# Reshaping an antibody's interface with a bacterial phosphatase

The starting design is an antibody Fv set against a TIGR01244 family phosphatase from Hyphomicrobiales.

Target sequence: MTTGVDRGLPADMREIGESFAVSGQISLAHVRAIADAGFSVIICNRPDGEAPDQPGAAQIETEARRLGLAFHYIPVFHSGLTSENVEATRRAVSQADGPIFAYCRSGARSSNLHALTMS

Starting design: VH: EVQLVESGGALVQPGRSLRLSCAASGFDLEYYRMHWVRQAPGKGLEWVSGIYGNNVFGGYADSVKGRFTISRDNAKNSLYLQVNSLRAEDTALYYCVKPHPRRPRPIDDKPGTSYWGQGTLVTVSS VL: DIVMTQFPLSLPVTPGEPASISCRSSQSLFVVNGKNFLDWYLQKPGQSPQLLIYLTSNRASGVPDRFSGSGSGTDFTLKISRVEAEDVGVYYCMQNIRDLTFGQGTRLEIK

Predicted structure:
Amino acid sequence: MTTGVDRGLPADMREIGESFAVSGQISLAHVRAIADAGFSVIICNRPDGEAPDQPGAAQIETEARRLGLAFHYIPVFHSGLTSENVEATRRAVSQADGPIFAYCRSGARSSNLHALTMS
Amino acid sequence: EVQLVESGGALVQPGRSLRLSCAASGFDLEYYRMHWVRQAPGKGLEWVSGIYGNNVFGGYADSVKGRFTISRDNAKNSLYLQVNSLRAEDTALYYCVKPHPRRPRPIDDKPGTSYWGQGTLVTVSS
Amino acid sequence: DIVMTQFPLSLPVTPGEPASISCRSSQSLFVVNGKNFLDWYLQKPGQSPQLLIYLTSNRASGVPDRFSGSGSGTDFTLKISRVEAEDVGVYYCMQNIRDLTFGQGTRLEIK
């Protein structure tokens, strides 16, 4: 059985679209698992500084690029989804040559942004 | 139109090195996964190496790790394979490959297209 | 590494009859939302390989509908409903998760 956990992917990962998965906060170790699983893109929807132990988006980006993944920082703040968030997500999705992995604190903001971008 | 043109293959003695090149046209190589695949005379297809994303990660088949290095030069729109410490079993036709998109993008060609060059022949013989 | 295993390795076929080639991977080729990254290639005598089937079951441009692909996870099948003389060559399955690794090839011949 090859589940997300068996592949080293985040335990809370879930698929939300044809080539799109979401989760809560990821670690640097998760970045390698995401690359090895066949994803092409990571989108970070979590603004830096939401928690003291949160890996910075730049740290995740460095590891993602080292492993050949595209990376997009599209922070969604408590003020809500913005038109800039939607347009940046559309550009990221239009450039993706493979499955996309997005994350925030729990995955909920990433999921909501995806729903708006697809409408 | 998309074209891939390999060069740099030669007849060489064991232990020597070569640099294989693949000149790409009709697309910006920077935005695509690219691979080298080889085929020894009368044998099957063997993946050799691939380069992914922004030119940062290179994967290698176990048979070539430590001897071969993949790279690309986006300004010249070219892919390279440095092949060192060549052995008789490295004798093969080396193909440059642009596989079909795993997820189509607006910039991509029609779905279900894959491009292979004609190959460049490396012969390792004493 | 993902190991791809094909069978049979040699496939003599009478023209007009069906043919079937199996491919097994050492790991699941599933990535997301039912997509399995398994492709099929045909290399005709003296030619470069040509893509036949991508993402398990989609025919590449120009491929006749007598070719079909199926499978999921680790087990995949290429079928030719009625073999024609032009179908002679070596068929390869290939995984496309990150690297491109190939099966050993199945040589299809007219008997």
């Amino acid at each position: 059985m090859t589940t997300g956990v068996d592949r080293g992917l985040p335990a809370d990962m879930r698929e939300i679209g044809e080539s799109f998965a979401v989760s809560g906060q990821i670690s640097l170790a998760h970045v390698r698992a995401i690359a090895d699983a066949g994803f092409s893109v990571i989108i970070c929807n979590r603004p830096d500084g939401e928690a003291p132990d949160q890996p910075g988006a730049a740290q995740i980006e460095t590891e993602a690029r080292r492993l050949g993944l595209a990376f997009h920082y599209i922070p969604v703040f408590h003020s809500g989804l913005t038109s800039e968030n939607v347009e940046a997500t559309r550009r990221a999705v239009s450039q993706a040559d493979g499955p996309i992995f997005a994350y925030c604190r729990s995955g909920a903001r990433s999921s909501n942004l995806h729903a708006l971008t697809m409408s | 139109e998309v074209q891939l043109v390999e060069s740099g293959g030669a007849l060489v003695q064991p232990g020597r090195s070569l640099r294989l090149s693949c000149a790409a046209s009709g697309f910006d190589l920077e935005y695509y996964r690219m691979h080298w695949v080889r085929q020894a005379p009368g044998k099957g297809l063997e993946w050799v190496s691939g380069i992914y994303g922004n030119n940062v990660f290179g994967g290698y088949a176990d048979s070539v790790k430590g001897r071969f290095t993949i790279s690309r030069d986006n300004a010249k729109n070219s892919l390279y394979l440095q092949v060192n410490s060549l052995r008789a079993e490295d004798t093969a036709l080396y193909y440059c490959v642009k596989p079909h998109p795993r997820r189509p993008r607006p910039i991509d060609d029609k779905p279900g297209t894959s491009y292979w060059g004609q190959g460049t022949l490396v012969t390792v013989s004493s | 590494d993902i190991v791809m295993t094909q069978f049979p390795l040699s496939l003599p076929v009478t023209p007009g009859e069906p043919a079937s080639i199996s491919c097994r991977s050492s790991q699941s080729l599933f990535v997301v939302n039912g997509k399995n990254f398994l492709d099929w290639y045909l290399q005709k005598p003296g030619q470069s390989p040509q893509l036949l089937i991508y993402l398990t079951s989609n025919r590449a441009s120009g491929v006749p509908d007598r070719f079909s692909g199926s499978g999921s996870g680790t087990d995949f099948t290429l079928k030719i409903s009625r073999v024609e003389a032009e179908d002679v060559g070596v068929y390869y399955c290939m995984q496309n998760i990150r690297d491109l690794t190939f099966g050993q090839g199945t040589r299809l011949e007219i008997k």

All structures and binding effects here are predicted, not measured. Numbering runs sequentially along each chain. Antibody residues carry HC (heavy chain) or LC (light chain), and unprefixed residues belong to the target.

In CDR-H3, HC R102, HC R103 and HC R105 hydrogen-bond to the target, largely along the backbone between V93 and D97. CDR-H2 sits beside L67 and G68, while CDR-L1 covers E15, E18, A37 and P99. This design is the first running best.

## Trial 1

HC F57->K + HC R103->K basically leaves predicted binding as it was. HC K57 gives up contact with L67, apparently at little cost. HC K103 keeps arginine's hydrogen bonds to the V93 and A96 backbone, suggesting that another long, positive side chain can serve here. Neither mutation is kept.

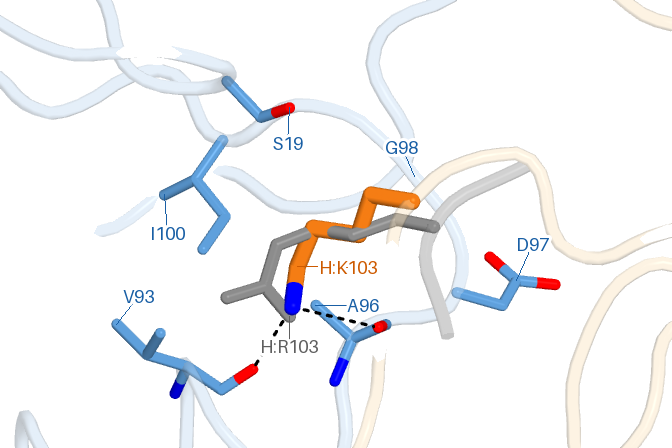
HC R103->K near S19, V93 and A96, with the old side chain gray, the new one orange and target residues blue. Each close-up shows one of several predicted models, with close polar atoms joined by dashes; only those that persist from model to model count as bonds in the text.

## Trial 2

If HC F57->Y + HC R105->V is introduced, the model gives the target a looser partner. HC Y57 trades L67 for G68. HC V105, short and nonpolar, loses arginine's packing along S94 to D97 and its hydrogen bond to Q95, the likelier cause of the decline. The pair is dropped.

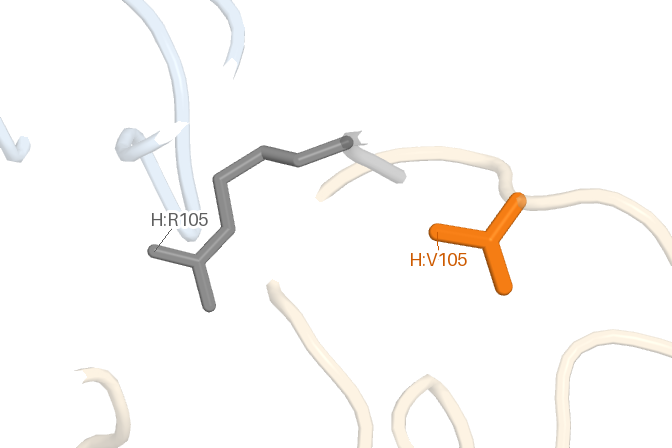
HC R105->V, with the old binder laid onto the new pose and no target residue close enough to draw.

## Trial 3

For HC R103->Q + LC V32->N + LC I97->Y, the prediction is a large loss of affinity. The mutations remove a charge beside the V93 backbone, make a residue resting on P99 polar, and add bulk near D36. The modelled pose is too uncertain for contacts to explain the loss, and the starting design stays.

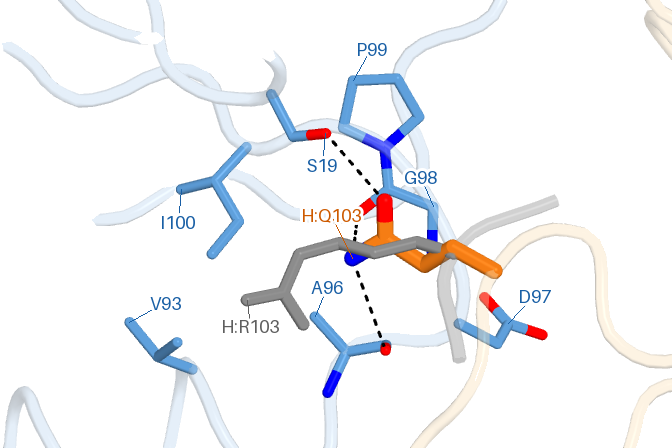
HC R103->Q with S19, V93, A96 and D97.

## Trial 4

The HC G53->S + LC N33->F variant, modelled with the target, appears to bind more strongly. LC N33 reached only E15 and E18. LC F33 keeps the backbone hydrogen bond to E15 and extends its packing to S19, F20, A21, F39 and P99, a largely nonpolar patch suited to an aromatic ring.

HC S53 loses glycine's backbone bond to G68, though HC N54 and HC N55 gain bonds nearby. The ring is the more plausible contributor, but it is not tested alone. This becomes the running best.

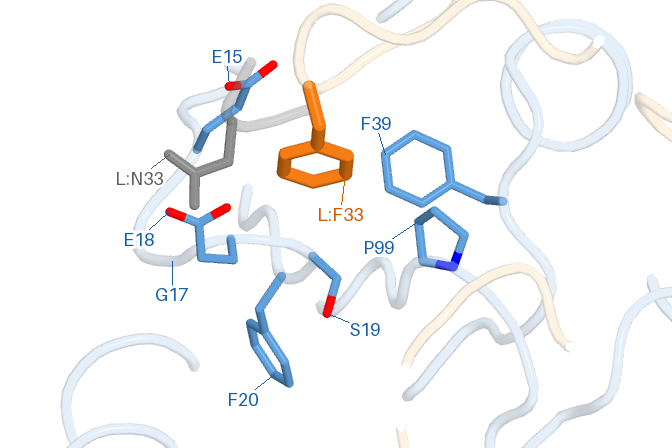
LC N33->F among E15, E18, F20, F39 and P99.

## Trial 5

What HC Y31->D + HC R103->F + LC R98->K does is sharply reduce predicted binding. HC D31 loses tyrosine's contact with Q95. HC F103 still packs near S19 and G98, but its ring cannot donate hydrogen bonds to V93 and A96. LC K98 preserves the salt bridge with D36, so the HC mutations look more responsible. All are discarded.

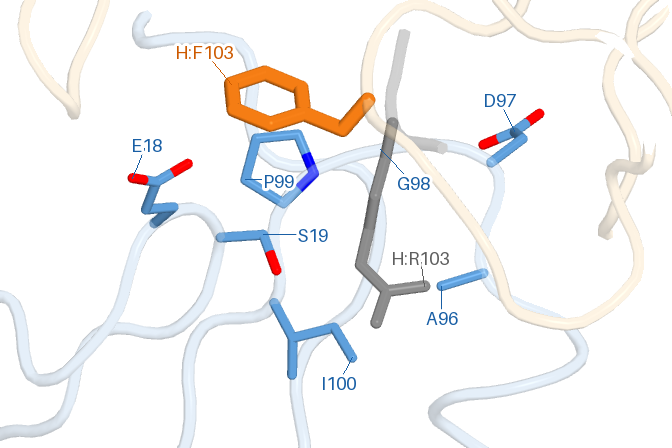
HC R103->F beside S19, G98 and P99.

## Trial 6

With HC Y52->G + LC F33->A built in, the antibody is expected to hold the target more loosely. HC G52 loses contact with G68. LC A33 retains the backbone bond to E15 but packs only against E18, vacating the nonpolar patch. This supports a role for the ring, although both truncations may matter. The running best stands.

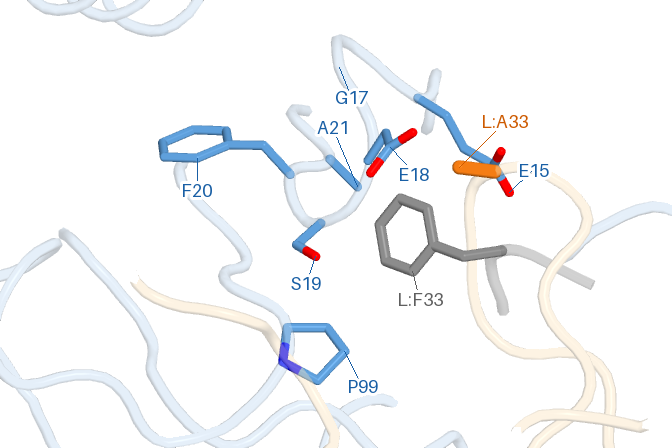
LC F33->A with E15, E18, F20 and P99.

## Trial 7

HC S53->T + HC R103->L + HC R105->L brings a predicted loss of affinity. HC T53, like serine, only grazes the target. The leucines find some packing along D97 to P99 but surrender the arginines' hydrogen bonds to S19, V93, Q95 and A96. Exposed backbone oxygens probably need donors more than nonpolar cover. Nothing carries forward.

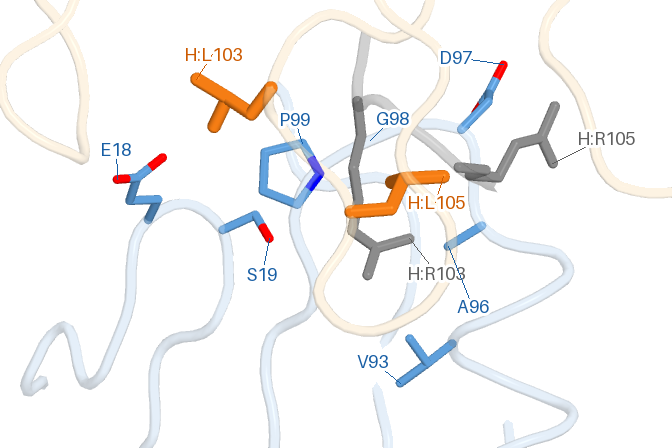
HC R103->L + HC R105->L near V93, A96, D97 and P99.

## Trial 8

Modelled in the complex, HC S53->A + LC F30->L + LC V31->R seems a stronger binder. Where valine touched only A37, LC R31 packs against A37 and G38 and hydrogen-bonds to the D36 backbone. Its length and donor groups may account for the gain. LC L30 loses contact with M1 and shifts its backbone bond from R7 to T3, while HC A53 remains peripheral. The three mutations enter the running best together.

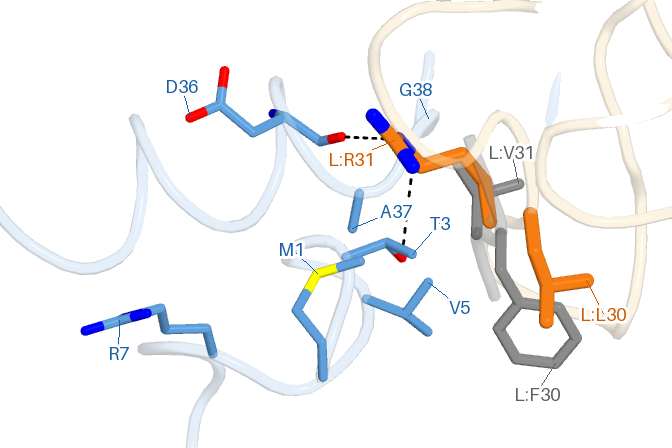
LC V31->R + LC F30->L with T3, R7, D36, A37 and G38.

## Trial 9

HC N55->S + HC P101->A does essentially nothing to computed binding. HC S55 keeps the hydrogen bond to the R65 backbone but loses the one to L69. HC A101 settles closer to D97, and HC R102 gains a salt bridge there. These changes may cancel, and the pair is not adopted.

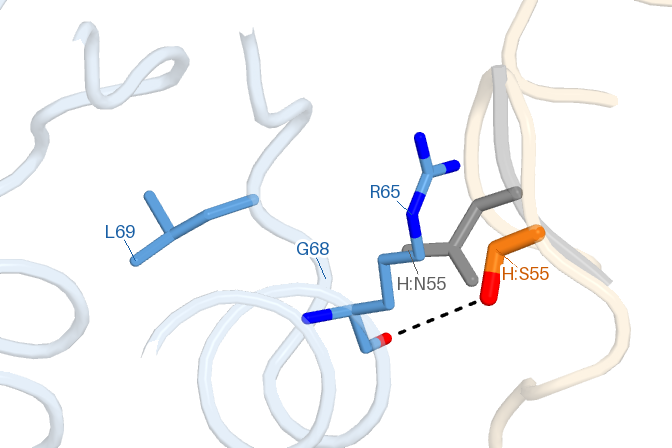
HC N55->S beside R65, G68 and L69.

## Trial 10

If the antibody takes on HC N54->S + HC P101->K + HC R102->L, it is predicted to be a far looser partner. HC S54 loses bonds to R65 and Q95. HC L102 exchanges arginine's hydrogen bonds with G38, S40 and D97 for packing against P99. A new bond from HC K101 to A96 apparently cannot compensate, and the set is dropped.

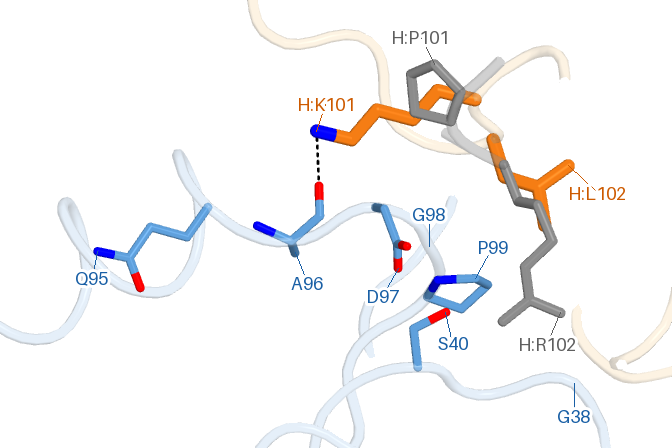
HC R102->L + HC P101->K near G38, S40, A96, D97 and P99.

## Trial 11

The predicted outcome of HC A53->G + LC V32->F + LC F33->N is a large loss of affinity. HC position 53 has little contact either way. LC F32 reaches M13 and A21 but loses the backbone bond to A37, while LC N33 only brushes E15 and E18. A ring at LC position 32 seemingly cannot replace the one next door. The running best is unchanged.

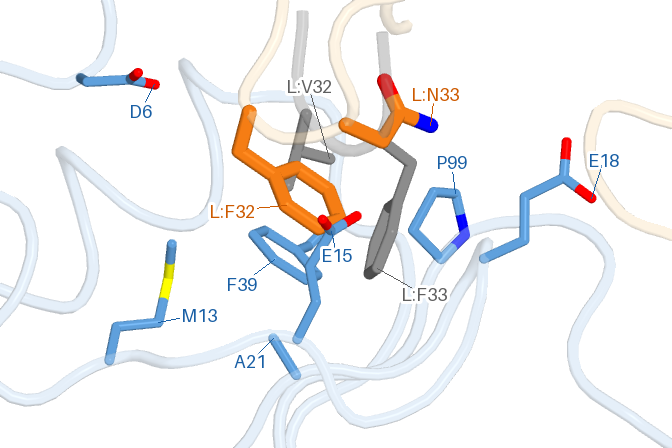
LC V32->F + LC F33->N among M13, E15, A21, F39 and P99.

## Trial 12

The HC R103->E + LC R31->D variant looks like a weaker binder in the model. HC E103 still bonds to S19 but loses V93 and A96, and LC D31 loses the bond to D36. Carboxylates cannot donate to backbone oxygens, and nearby D36 and D97 may repel them. Both arginines stay.

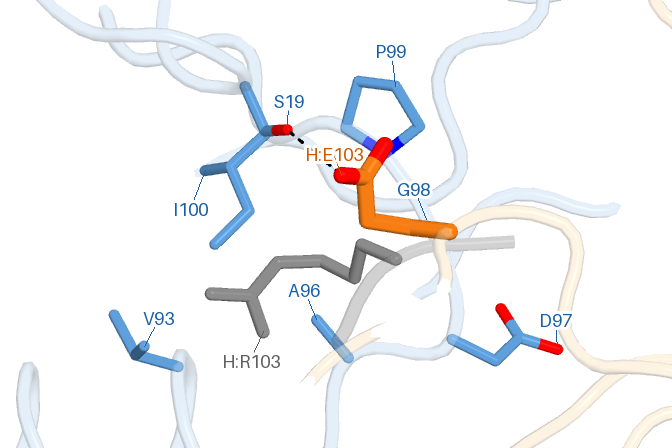
HC R103->E with S19, V93, A96 and D97.

## Trial 13

What HC Y32->R + LC V32->I does is boost predicted binding. HC Y32 had no lasting contact, whereas HC R32 hydrogen-bonds to the Q95 backbone and forms a salt bridge with D97, as HC R33 loses its own. LC I32 preserves valine's contacts, including the backbone bond to A37, and also reaches V5. Either mutation could help, and both join the running best.

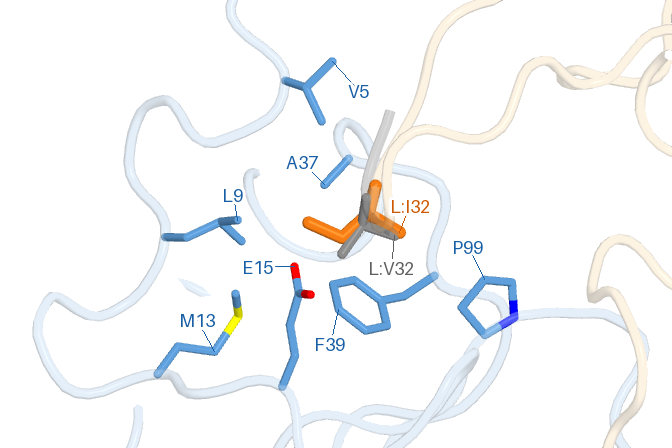
LC V32->I among V5, A37, F39 and P99.

## Trial 14

With HC V56->S + LC K35->R added, the target is expected to find an essentially unchanged partner. HC S56 loosens valine's contact with R65. LC R35 bonds to S19 and the E18 backbone, where lysine made no persistent contact. The effects may offset or both be small, and neither mutation is kept.

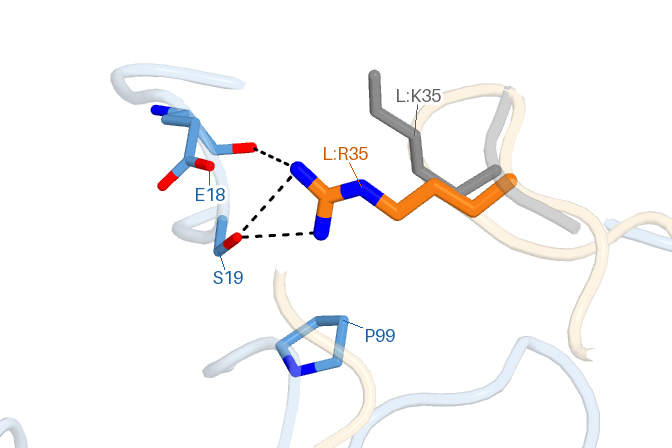
LC K35->R beside E18, S19 and P99.

## The final design

The best design overall comes from trial 13. It carries HC Y32->R + HC G53->A + LC F30->L + LC V31->R + LC V32->I + LC N33->F. It is predicted to bind far better than the start, with a confidently modelled interface.

Final design: VH: EVQLVESGGALVQPGRSLRLSCAASGFDLEYRRMHWVRQAPGKGLEWVSGIYANNVFGGYADSVKGRFTISRDNAKNSLYLQVNSLRAEDTALYYCVKPHPRRPRPIDDKPGTSYWGQGTLVTVSS VL: DIVMTQFPLSLPVTPGEPASISCRSSQSLLRIFGKNFLDWYLQKPGQSPQLLIYLTSNRASGVPDRFSGSGSGTDFTLKISRVEAEDVGVYYCMQNIRDLTFGQGTRLEIK

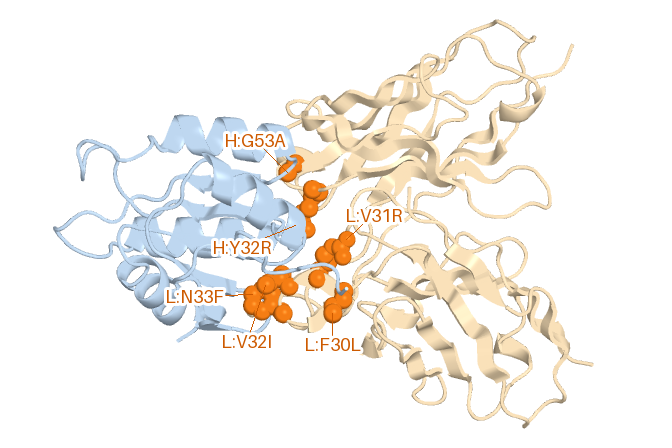
The final complex, with the target pale blue, the antibody pale orange and side chains that differ from the start as orange spheres.

## What this target wants

Since mutations are always tested in groups, individual preferences are inferences. The predictions favor nonpolar packing around F39 and P99, with an aromatic ring at LC position 33 and a branched aliphatic side chain at LC position 32 that preserves the backbone bond to A37.

They also favor long, positive hydrogen-bond donors. HC R32 and HC R103 engage the stretch from V93 to D97, HC R102 bonds to S40 and D97, and LC R31 lies against A37 and G38. Lysine appears tolerable at HC position 103. HC R105 seems worth retaining too, although it is not among the final model's main contacts. CDR-H2 supplies packing near R65, G68 and A70, with a small residue at HC position 53.

The predictions argue against shrinking LC F33, making HC position 103 or LC position 31 acidic, or replacing the CDR-H3 arginines with uncharged side chains.